# Reading a nanobody interface on a Hyphomicrobiales thioesterase

The target was a thioesterase from Hyphomicrobiales, possibly one domain of a larger protein.

Target sequence: MDATRKFATMVTDDLIDGYGHMNMVHYLAAFSKAADLRLDASIRLSPDGSMTSGLVTAEARVAYKKEAMRGDNLLLTTWIADLDEKRVHVAQTMVRGDGTLLSTAEQLFLNFNLLSRRVEPFLPDVLAELGRGVEADSGKFDPGIVSRRMGISRIV

Starting nanobody sequence: EVQLLESGGGEVQPGGSLRLSCAASGSSISLYYMSWYRQAPGKQREWVSTIFESGRTHYAESVKGRFTISRDNAKNTLYLQMSSLRAEDTAVYYCARTDYSPGNPGNVKTYWGQGTLVTVKP

This is the structural model for those sequences.
């Protein structure tokens, strides 16, 4: 399970804008692939191999701290920050190969039944596995990633 | 562009073994669900096995214990090791890549290879 926490990728030419940096939408795309790796235990298949469940994004927040450039090696980390019967909350970082923090994100997912098209509770075995992930990730990430609301801070 | 190129099909005696390969171009297959499907003459295509991004594997009931899905990420190649082959395993076998991301589960896109024929002699 620790192996699913880390996701390595590279900034390829197709991710680059006209100024030589990775476009902001591709940060979220990379975070989403990293989340899929961490959370694919939640996915169900029918006997014919089709997906019967998946996760839908309820909210996402990305903080852009430094630019990713063509050829950068990226290491994304996904921690399971919180969980309830039908929702999973993840905290994420994106780090360049030299250790530089490029971005952080958080995402809130809902368990979605693709057949009924409704949000439904996780199956008990999935909930137990994700719960072990919450315990394993406790204290492993900066809580500031998931404790900050978007806004303009002012001193009163 | 996604291209999937199967190989390793052929004729085999009952009880025999074959290993199918699927060489992928483009993005690493470790980023996606990778599957094998098969289609016997005159029948609908049926699912055989899937390997998830995490490495979790799933098998159709008809092949459990006889077939093993695996991948080599360095070679960007998906494998199906088939053993204890039976006449009913005769089919064209297809490699498939399924694009799925959290947040968009209804927009699943599947890419298919050309197929490789496996014939188990009666």
């Amino acid at each position: 399970m620790d192996a699913t926490r880390k996701f390595a990728t590279m900034v390829t030419d197709d991710l680059i804008d006209g100024y030589g940096h990775m476009n902001m939408v591709h940060y979220l795309a990379a975070f989403s692939k990293a989340a899929d790796l961490r959370l694919d235990a939640s996915i169900r298949l029918s006997p014919d191999g089709s997906m019967t469940s998946g996760l839908v994004t309820a909210e996402a927040r990305v903080a852009y701290k430094k630019e990713a450039m063509r050829g950068d090696n990226l290491l994304l980390t996904t921690w399971i920050a919180d969980l309830d019967e039908k929702r999973v909350h993840v905290a994420q970082t994106m780090v360049r190969g030299d250790g530089t923090l490029l971005s952080t994100a958080e995402q809130l997912f809902l368990n979605f039944n693709l057949l009924s098209r409704r949000v439904e509770p996780f199956l008990p075995d999935v909930l137990a596995e994700l719960g072990r992930g919450v315990e394993a990730d406790s204290g492993k990430f900066d809580p500031g990633i998931v404790s900050r609301r978007m806004g303009i801070s002012r001193i009163v | 562009e996604v291209q999937l190129l199967e190989s390793g099909g052929g004729e085999v005696q009952p009880g025999g073994s074959l290993r199918l390969s699927c060489a992928a171009s483009g993005s690493s297959i470790s980023l996606y669900y990778m599957s094998w499907y098969r289609q016997a003459p005159g029948k609908q295509r049926e699912w055989v096995s899937t390997i998830f991004e995490s490495g979790r594997t799933h098998y159709a009931e008809s092949v459990k214990g006889r077939f093993t899905i695996s991948r080599d990420n360095a070679k960007n190649t998906l494998y199906l090791q088939m053993s204890s082959l039976r006449a009913e395993d005769t089919a064209v076998y297809y490699c498939a890549r399924t694009d799925y991301s959290p947040g968009n589960p209804g927009n699943v896109k599947t890419y298919w290879g050309q197929g490789t024929l496996v014939t188990v002699k009666p």

The site on the target spanned a helix bearing Lys33, Asp36 and Asp40, a loop with nonpolar Ile43, Leu45 and Met51, and strands carrying Leu55 and Phe109. Numbering runs sequentially along each chain and follows no antibody scheme. All structures and outcomes came from computational prediction, with no assay behind them. Every mutation was in the nanobody, and each variant was compared with the parent sequence, meaning the best design so far.

## 1. p.Ser101Thr and p.Gly103Ile

In CDR3, Ser101 had no stable contact, while Gly103 shared a backbone hydrogen bond with target Leu55. The pair was predicted to be neutral and was not kept. Thr101 grazed target Asp36, and Ile103 lay against Ala35, Asp36 and Phe109, perhaps offsetting the lost hydrogen bonds to Leu55.

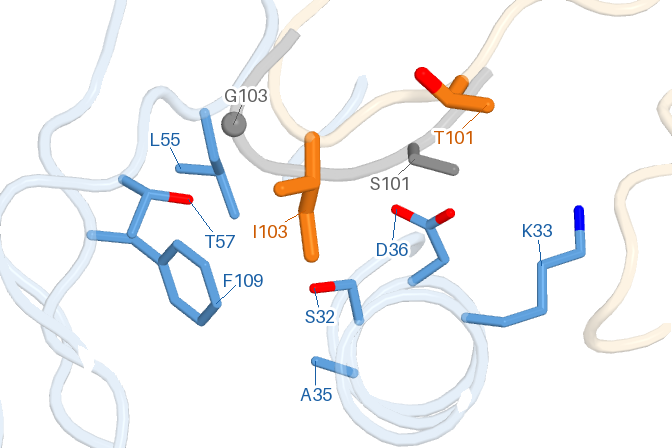
p.Ser101Thr and p.Gly103Ile, with old side chains gray, new ones orange, and target residues including Asp36, Leu55 and Phe109 blue. Here and below, any dashes link polar atoms that lie close in one sampled model; the text follows the consensus of the predictions, so the two can differ.

## 2. p.Gly103Ala

Gly103, the backbone partner of target Leu55, next changed alone. The ranking hardly moved, so the parent stayed. Ala103 lost that bond and brushed target Thr57, while gains and losses elsewhere apparently balanced out.

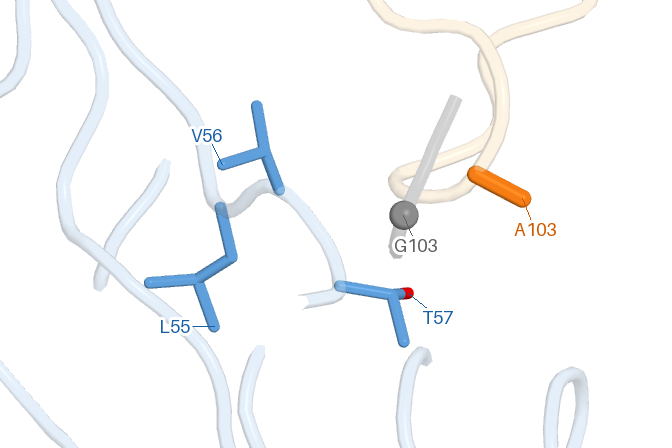
p.Gly103Ala beside target Leu55, Val56 and Thr57.

## 3. p.Thr50Val and p.Asn104Leu

Thr50 in CDR2 lightly touched target Leu45, as Asn104 in CDR3 did target Leu55. The variant ranked far worse and was dropped. It could not be placed reliably, and such faint original contacts did not explain the loss.

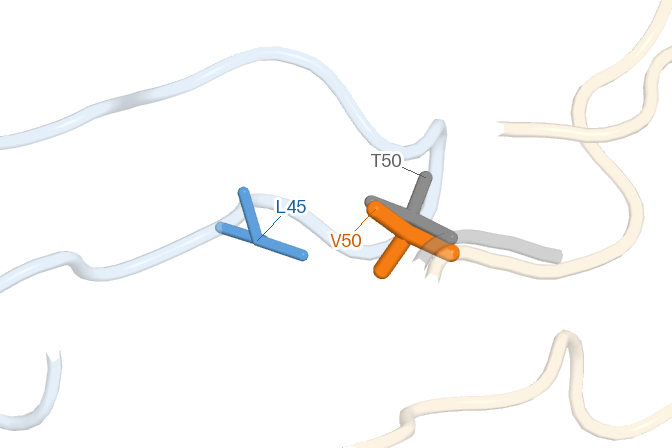
p.Thr50Val near target Leu45.

## 4. p.Glu53Arg and p.Pro102Met

Glu53 in CDR2 formed a salt bridge with target Lys33 but sat near acidic Asp36 and Asp40. Pro102 in CDR3 rested against target Asp36 and Phe109. The modelled interaction was essentially unchanged, and the parent remained.

Arg53 formed salt bridges with both aspartates, and Met102 reached target Ala35, Leu39 and Leu55. Losses elsewhere, including the salt bridge from binder Arg56 to target Asp40, may have cancelled these gains.

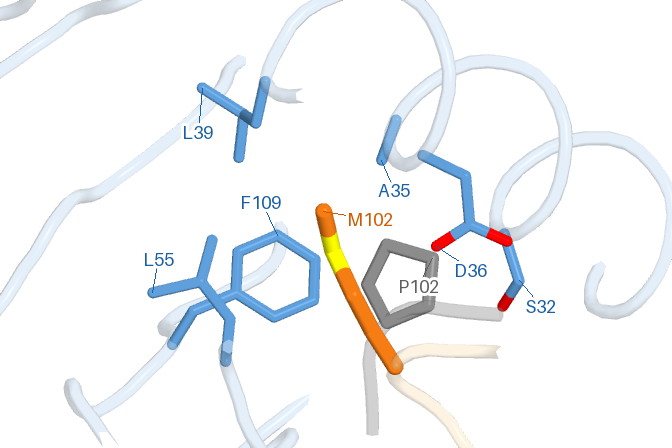
p.Pro102Met among target Ala35, Asp36, Leu39, Leu55 and Phe109.

## 5. p.Ser54Asp

Ser54 in CDR2 hydrogen-bonded to target Asp40 through both backbone and side chain. The mutation was predicted to weaken binding greatly and was rejected. No dependable pose emerged. Replacing a hydroxyl donor with a carboxylate probably turned a hydrogen bond into charge repulsion.

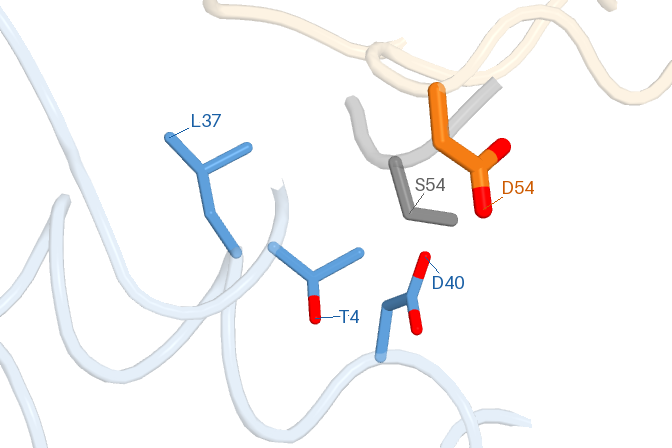
p.Ser54Asp with target Thr4, Leu37 and Asp40.

## 6. p.Pro102Thr

The ring of binder Pro102 touched target Asp36 and Phe109. Threonine ranked about the same and was not adopted. It kept both neighbours and hydrogen-bonded to Asp36, but binder Phe52 and Glu53 lost contacts with target Asp40, possibly an even trade.

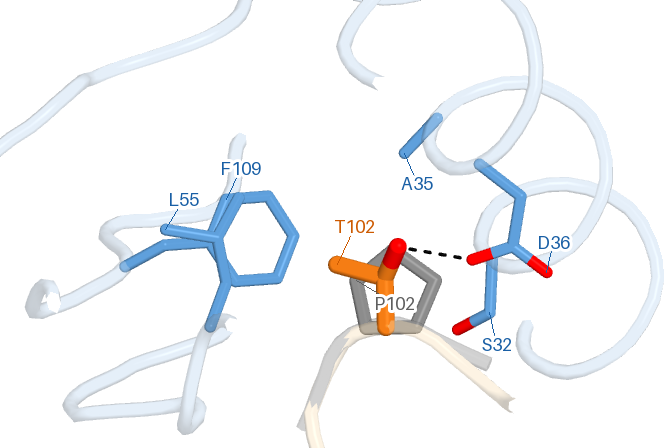
p.Pro102Thr beside target Asp36, Leu55 and Phe109.

## 7. p.Tyr33Arg and p.Ser54Tyr

Tyr33 in CDR1 leaned on target Ile43 and Met51, while binder Ser54 hydrogen-bonded to target Asp40. Predicted to be strongly deleterious, the pair was discarded. Its placement was uncertain. A charge beside nonpolar residues or a bulky ring in place of serine could each have been responsible.

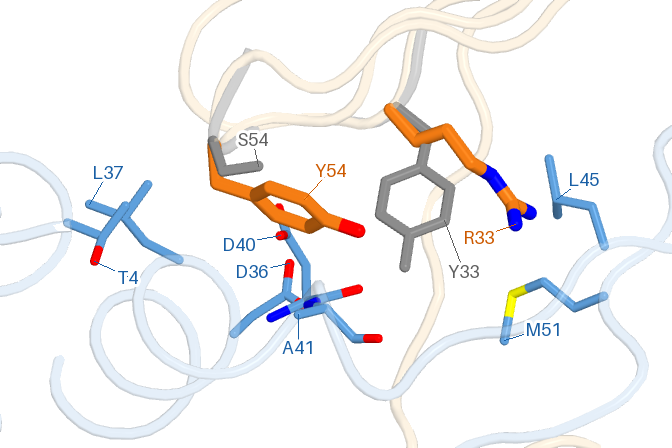
p.Tyr33Arg and p.Ser54Tyr overlaid on the parent's pose, near target Asp40, Leu45 and Met51.

## 8. p.His58Leu and p.Pro105Asn

His58 in CDR2 contacted target Leu45, and Pro105 in CDR3 lay against target Gly54, Val56 and Leu114. The modelled interaction got stronger, and this variant became the parent sequence.

Leu58 still met Leu45, while Asn105 exchanged proline's packing for a backbone hydrogen bond to target Arg117. Binder Arg56 also gained hydrogen bonds to the target backbone at Asp40 and Ile43. A freer CDR3 backbone may have helped, but neither mutation was tested alone.

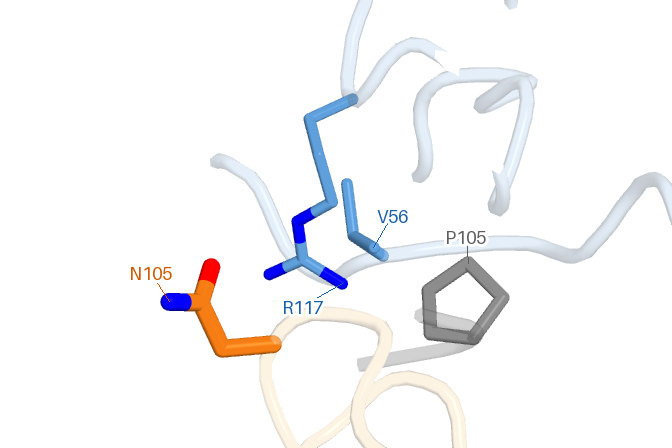
p.Pro105Asn near target Val56 and Arg117, with the old binder overlaid on the new pose.

## 9. p.Gly106Met

In the new parent, the backbone of CDR3 Gly106 hydrogen-bonded to target Arg117. Methionine ranked far worse and was not kept. It packed against target Gly54, Val56, Phe112 and Leu114 but lost the Arg117 bond, suggesting that the loop shape glycine allowed mattered more than added nonpolar contact.

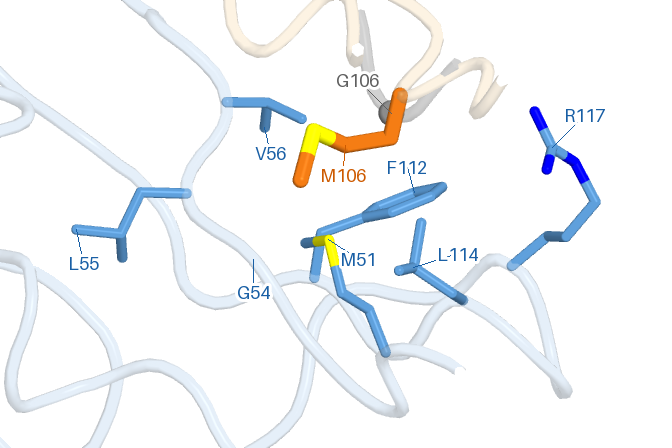
p.Gly106Met among target Val56, Phe112, Leu114 and Arg117.

## 10. p.Tyr33Val and p.Phe52Ile

Binder Tyr33 touched target Met51, and Phe52 in CDR2 touched target Ile43 and Leu45. The modelled interaction became much weaker, leaving the parent in place. Val33 made no lasting contact, and Ile52 met only target Asp40. The smaller side chains probably could not reach the nonpolar loop.

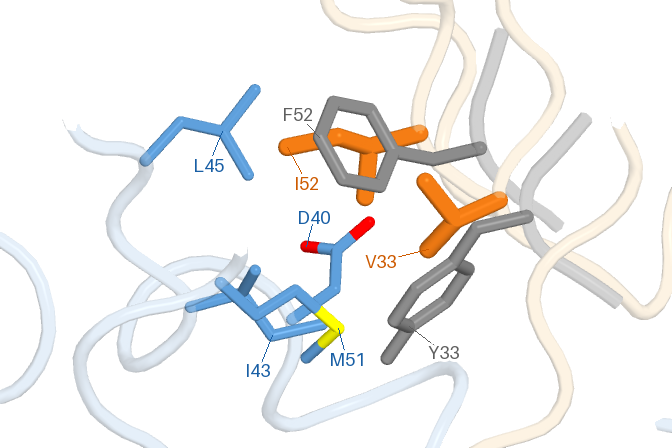
p.Tyr33Val and p.Phe52Ile with target Asp40, Ile43, Leu45 and Met51.

## 11. p.Ser54Ile and p.Arg56Tyr

In CDR2, Ser54 hydrogen-bonded to target Asp40, while Arg56 bonded to the target backbone at Asp40 and Ile43 and touched Ala41. The pair was predicted to weaken binding sharply and was dropped. With no trustworthy pose, disruption of these hydrogen bonds remained only a plausible explanation.

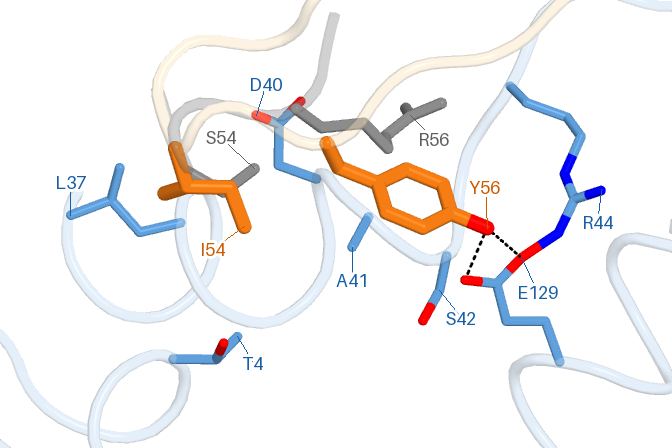
p.Ser54Ile and p.Arg56Tyr near target Asp40, Ala41 and Arg44.

## 12. p.Leu31Trp and p.Ser101Pro

Leu31 in CDR1 rested on target Phe7, and its backbone hydrogen-bonded to target Lys33. Binder Ser101 skimmed target Asp36 and Leu55. This variant ranked far worse and was set aside.

Trp31 touched Phe7 and Lys33 without the hydrogen bond, and Pro101 had no stable contact. Neighbouring Pro102 lost its hold on target Leu55, Thr57 and Phe109, so a second proline may have distorted CDR3, though tryptophan could also have contributed.

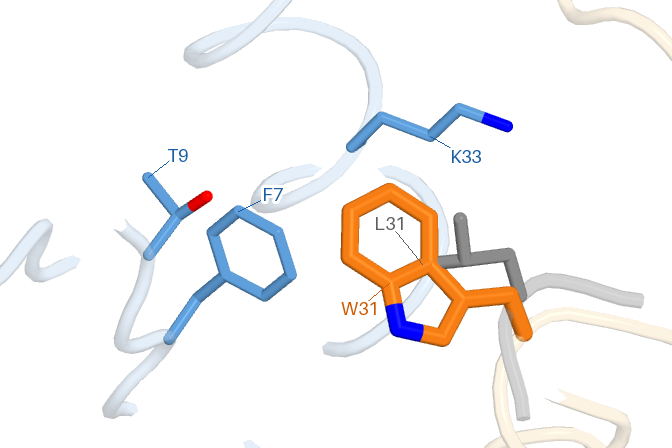
p.Leu31Trp beside target Phe7, Thr9 and Lys33.

## 13. p.Leu58Ala and p.Pro102Val

Binder Leu58 contacted target Leu45. Binder Pro102 lay against target Leu55, Val56 and Phe109, with backbone hydrogen bonds to Thr57. The pair was predicted to be beneficial and was carried forward.

Ala58 only grazed Leu45. Val102 packed against target Ser32, Leu55 and Phe109, kept the Thr57 bonds and added a backbone hydrogen bond to Asp36. Valine has the backbone NH that proline lacks, a possible advantage that this pairing could not isolate. Threonine had offered it too, with no net gain in the earlier parent.

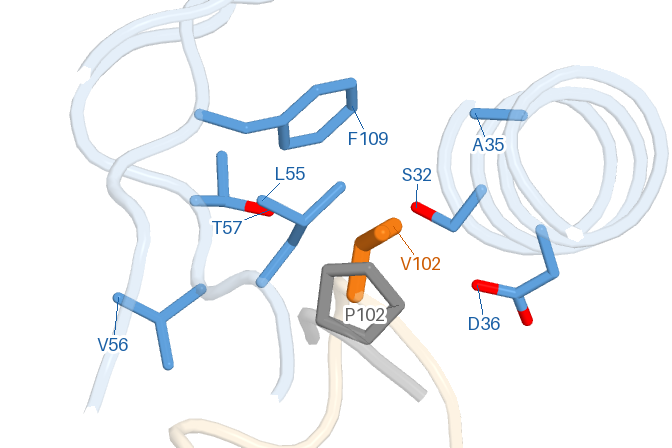
p.Pro102Val among target Ser32, Asp36, Leu55, Thr57 and Phe109.

## 14. p.Thr50Arg and p.Phe52Tyr

Binder Thr50 and Phe52 both touched target Leu45, and Phe52 also met target Asp40. The variant ranked much worse and was rejected. No reliable complex was obtained, but larger, more polar side chains may have fitted poorly around Leu45.

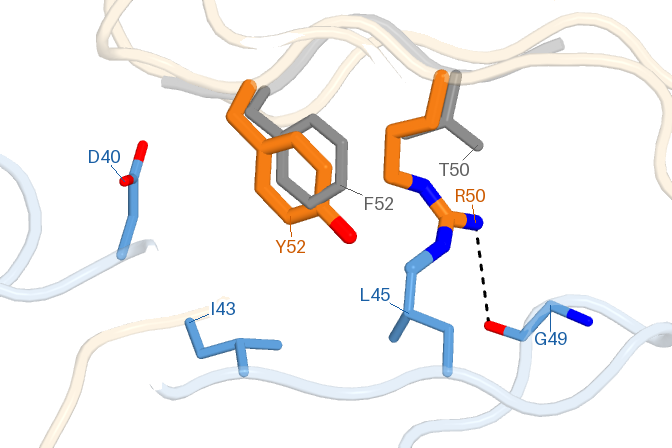
p.Thr50Arg and p.Phe52Tyr with target Asp40, Ile43, Leu45 and Gly49.

## 15. p.Asn105Ala and p.Gly106Tyr

Both CDR3 residues hydrogen-bonded through their backbones to target Arg117. The modelled interaction got weaker, so the parent stayed. Ala105 touched target Gly54 and bonded to the Leu55 backbone, while Tyr106 lay on target Val56 and Phe112. These gains apparently did not repay the loss of the Arg117 bonds and of those between binder Val102 and target Thr57.

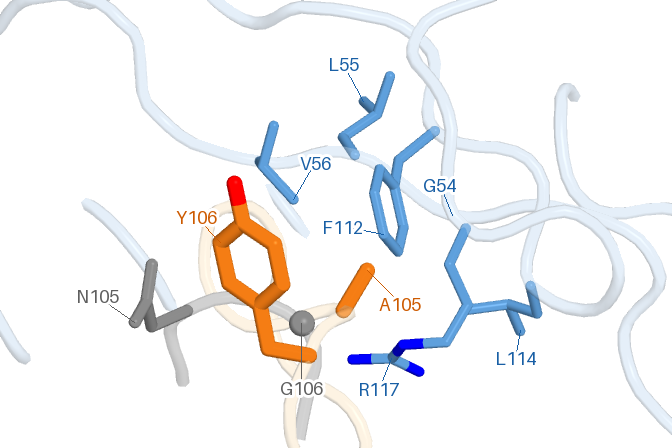
p.Asn105Ala and p.Gly106Tyr near target Leu55, Val56, Phe112 and Arg117, with the old binder overlaid on the new pose.

## 16. p.Glu53Met

Binder Glu53 still paired with target Lys33 while sitting close to Asp36 and Asp40. Methionine was predicted to strengthen binding and was kept. It packed along target Lys33, Asp36 and Leu37 and retained the backbone bond to Asp40, which also gained a hydrogen bond from binder Tyr33. Neutral packing and relief from repulsion probably outweighed the lost salt bridge. Arginine had also removed the acid, but a second mutation obscured its effect.

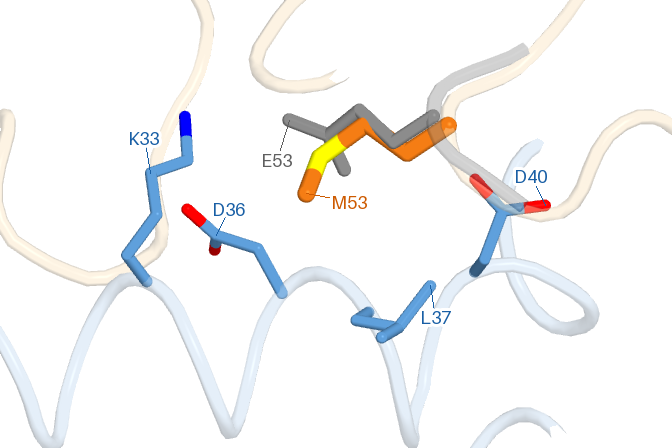
p.Glu53Met beside target Lys33, Asp36, Leu37 and Asp40.

## What the target wants from a binder

Variant 16 was the best design and ranked far better than the start. Its net mutations were p.Glu53Met, p.His58Ala, p.Pro102Val and p.Pro105Asn.

Final sequence: EVQLLESGGGEVQPGGSLRLSCAASGSSISLYYMSWYRQAPGKQREWVSTIFMSGRTAYAESVKGRFTISRDNAKNTLYLQMSSLRAEDTAVYYCARTDYSVGNNGNVKTYWGQGTLVTVKP

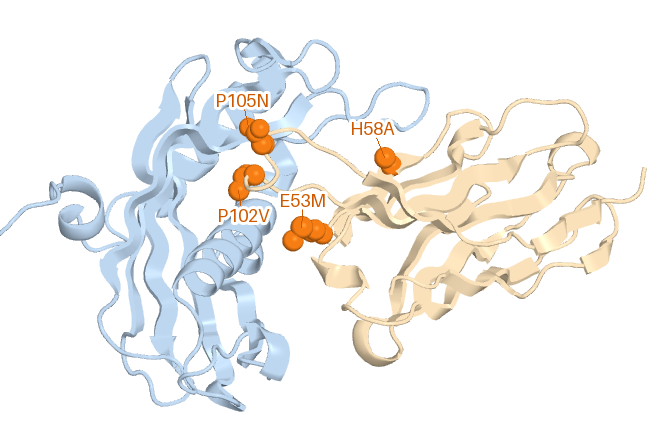
The final complex, with the target pale blue, the binder pale orange and side chains differing from the start as orange spheres.

Along the target helix, the predictions favored an uncharged packing residue at binder position 53, a small hydrogen-bond donor at 54, and Arg56 reaching target Asp40. Over the target's nonpolar loop, they favored the binder's aromatic Tyr33 and Phe52 with compact Thr50, supported by Trp47 and Tyr100, which were never varied. Binder Leu31 covered target Phe7, and position 58 needed no large side chain.

In CDR3, the predictions favored Val102 against target Leu55 and Phe109, with backbone hydrogen bonds to Asp36 and Thr57, and Asn105 and Gly106 presenting their backbones to target Arg117. The clearest things to avoid were an acid at binder position 54 and bulk at 106. Paired mutations also cautioned against bulk at 54, shrinking both aromatics at 33 and 52, and proline at 101 with tryptophan at 31. In these models, extra packing seldom helped when it cost backbone hydrogen bonds.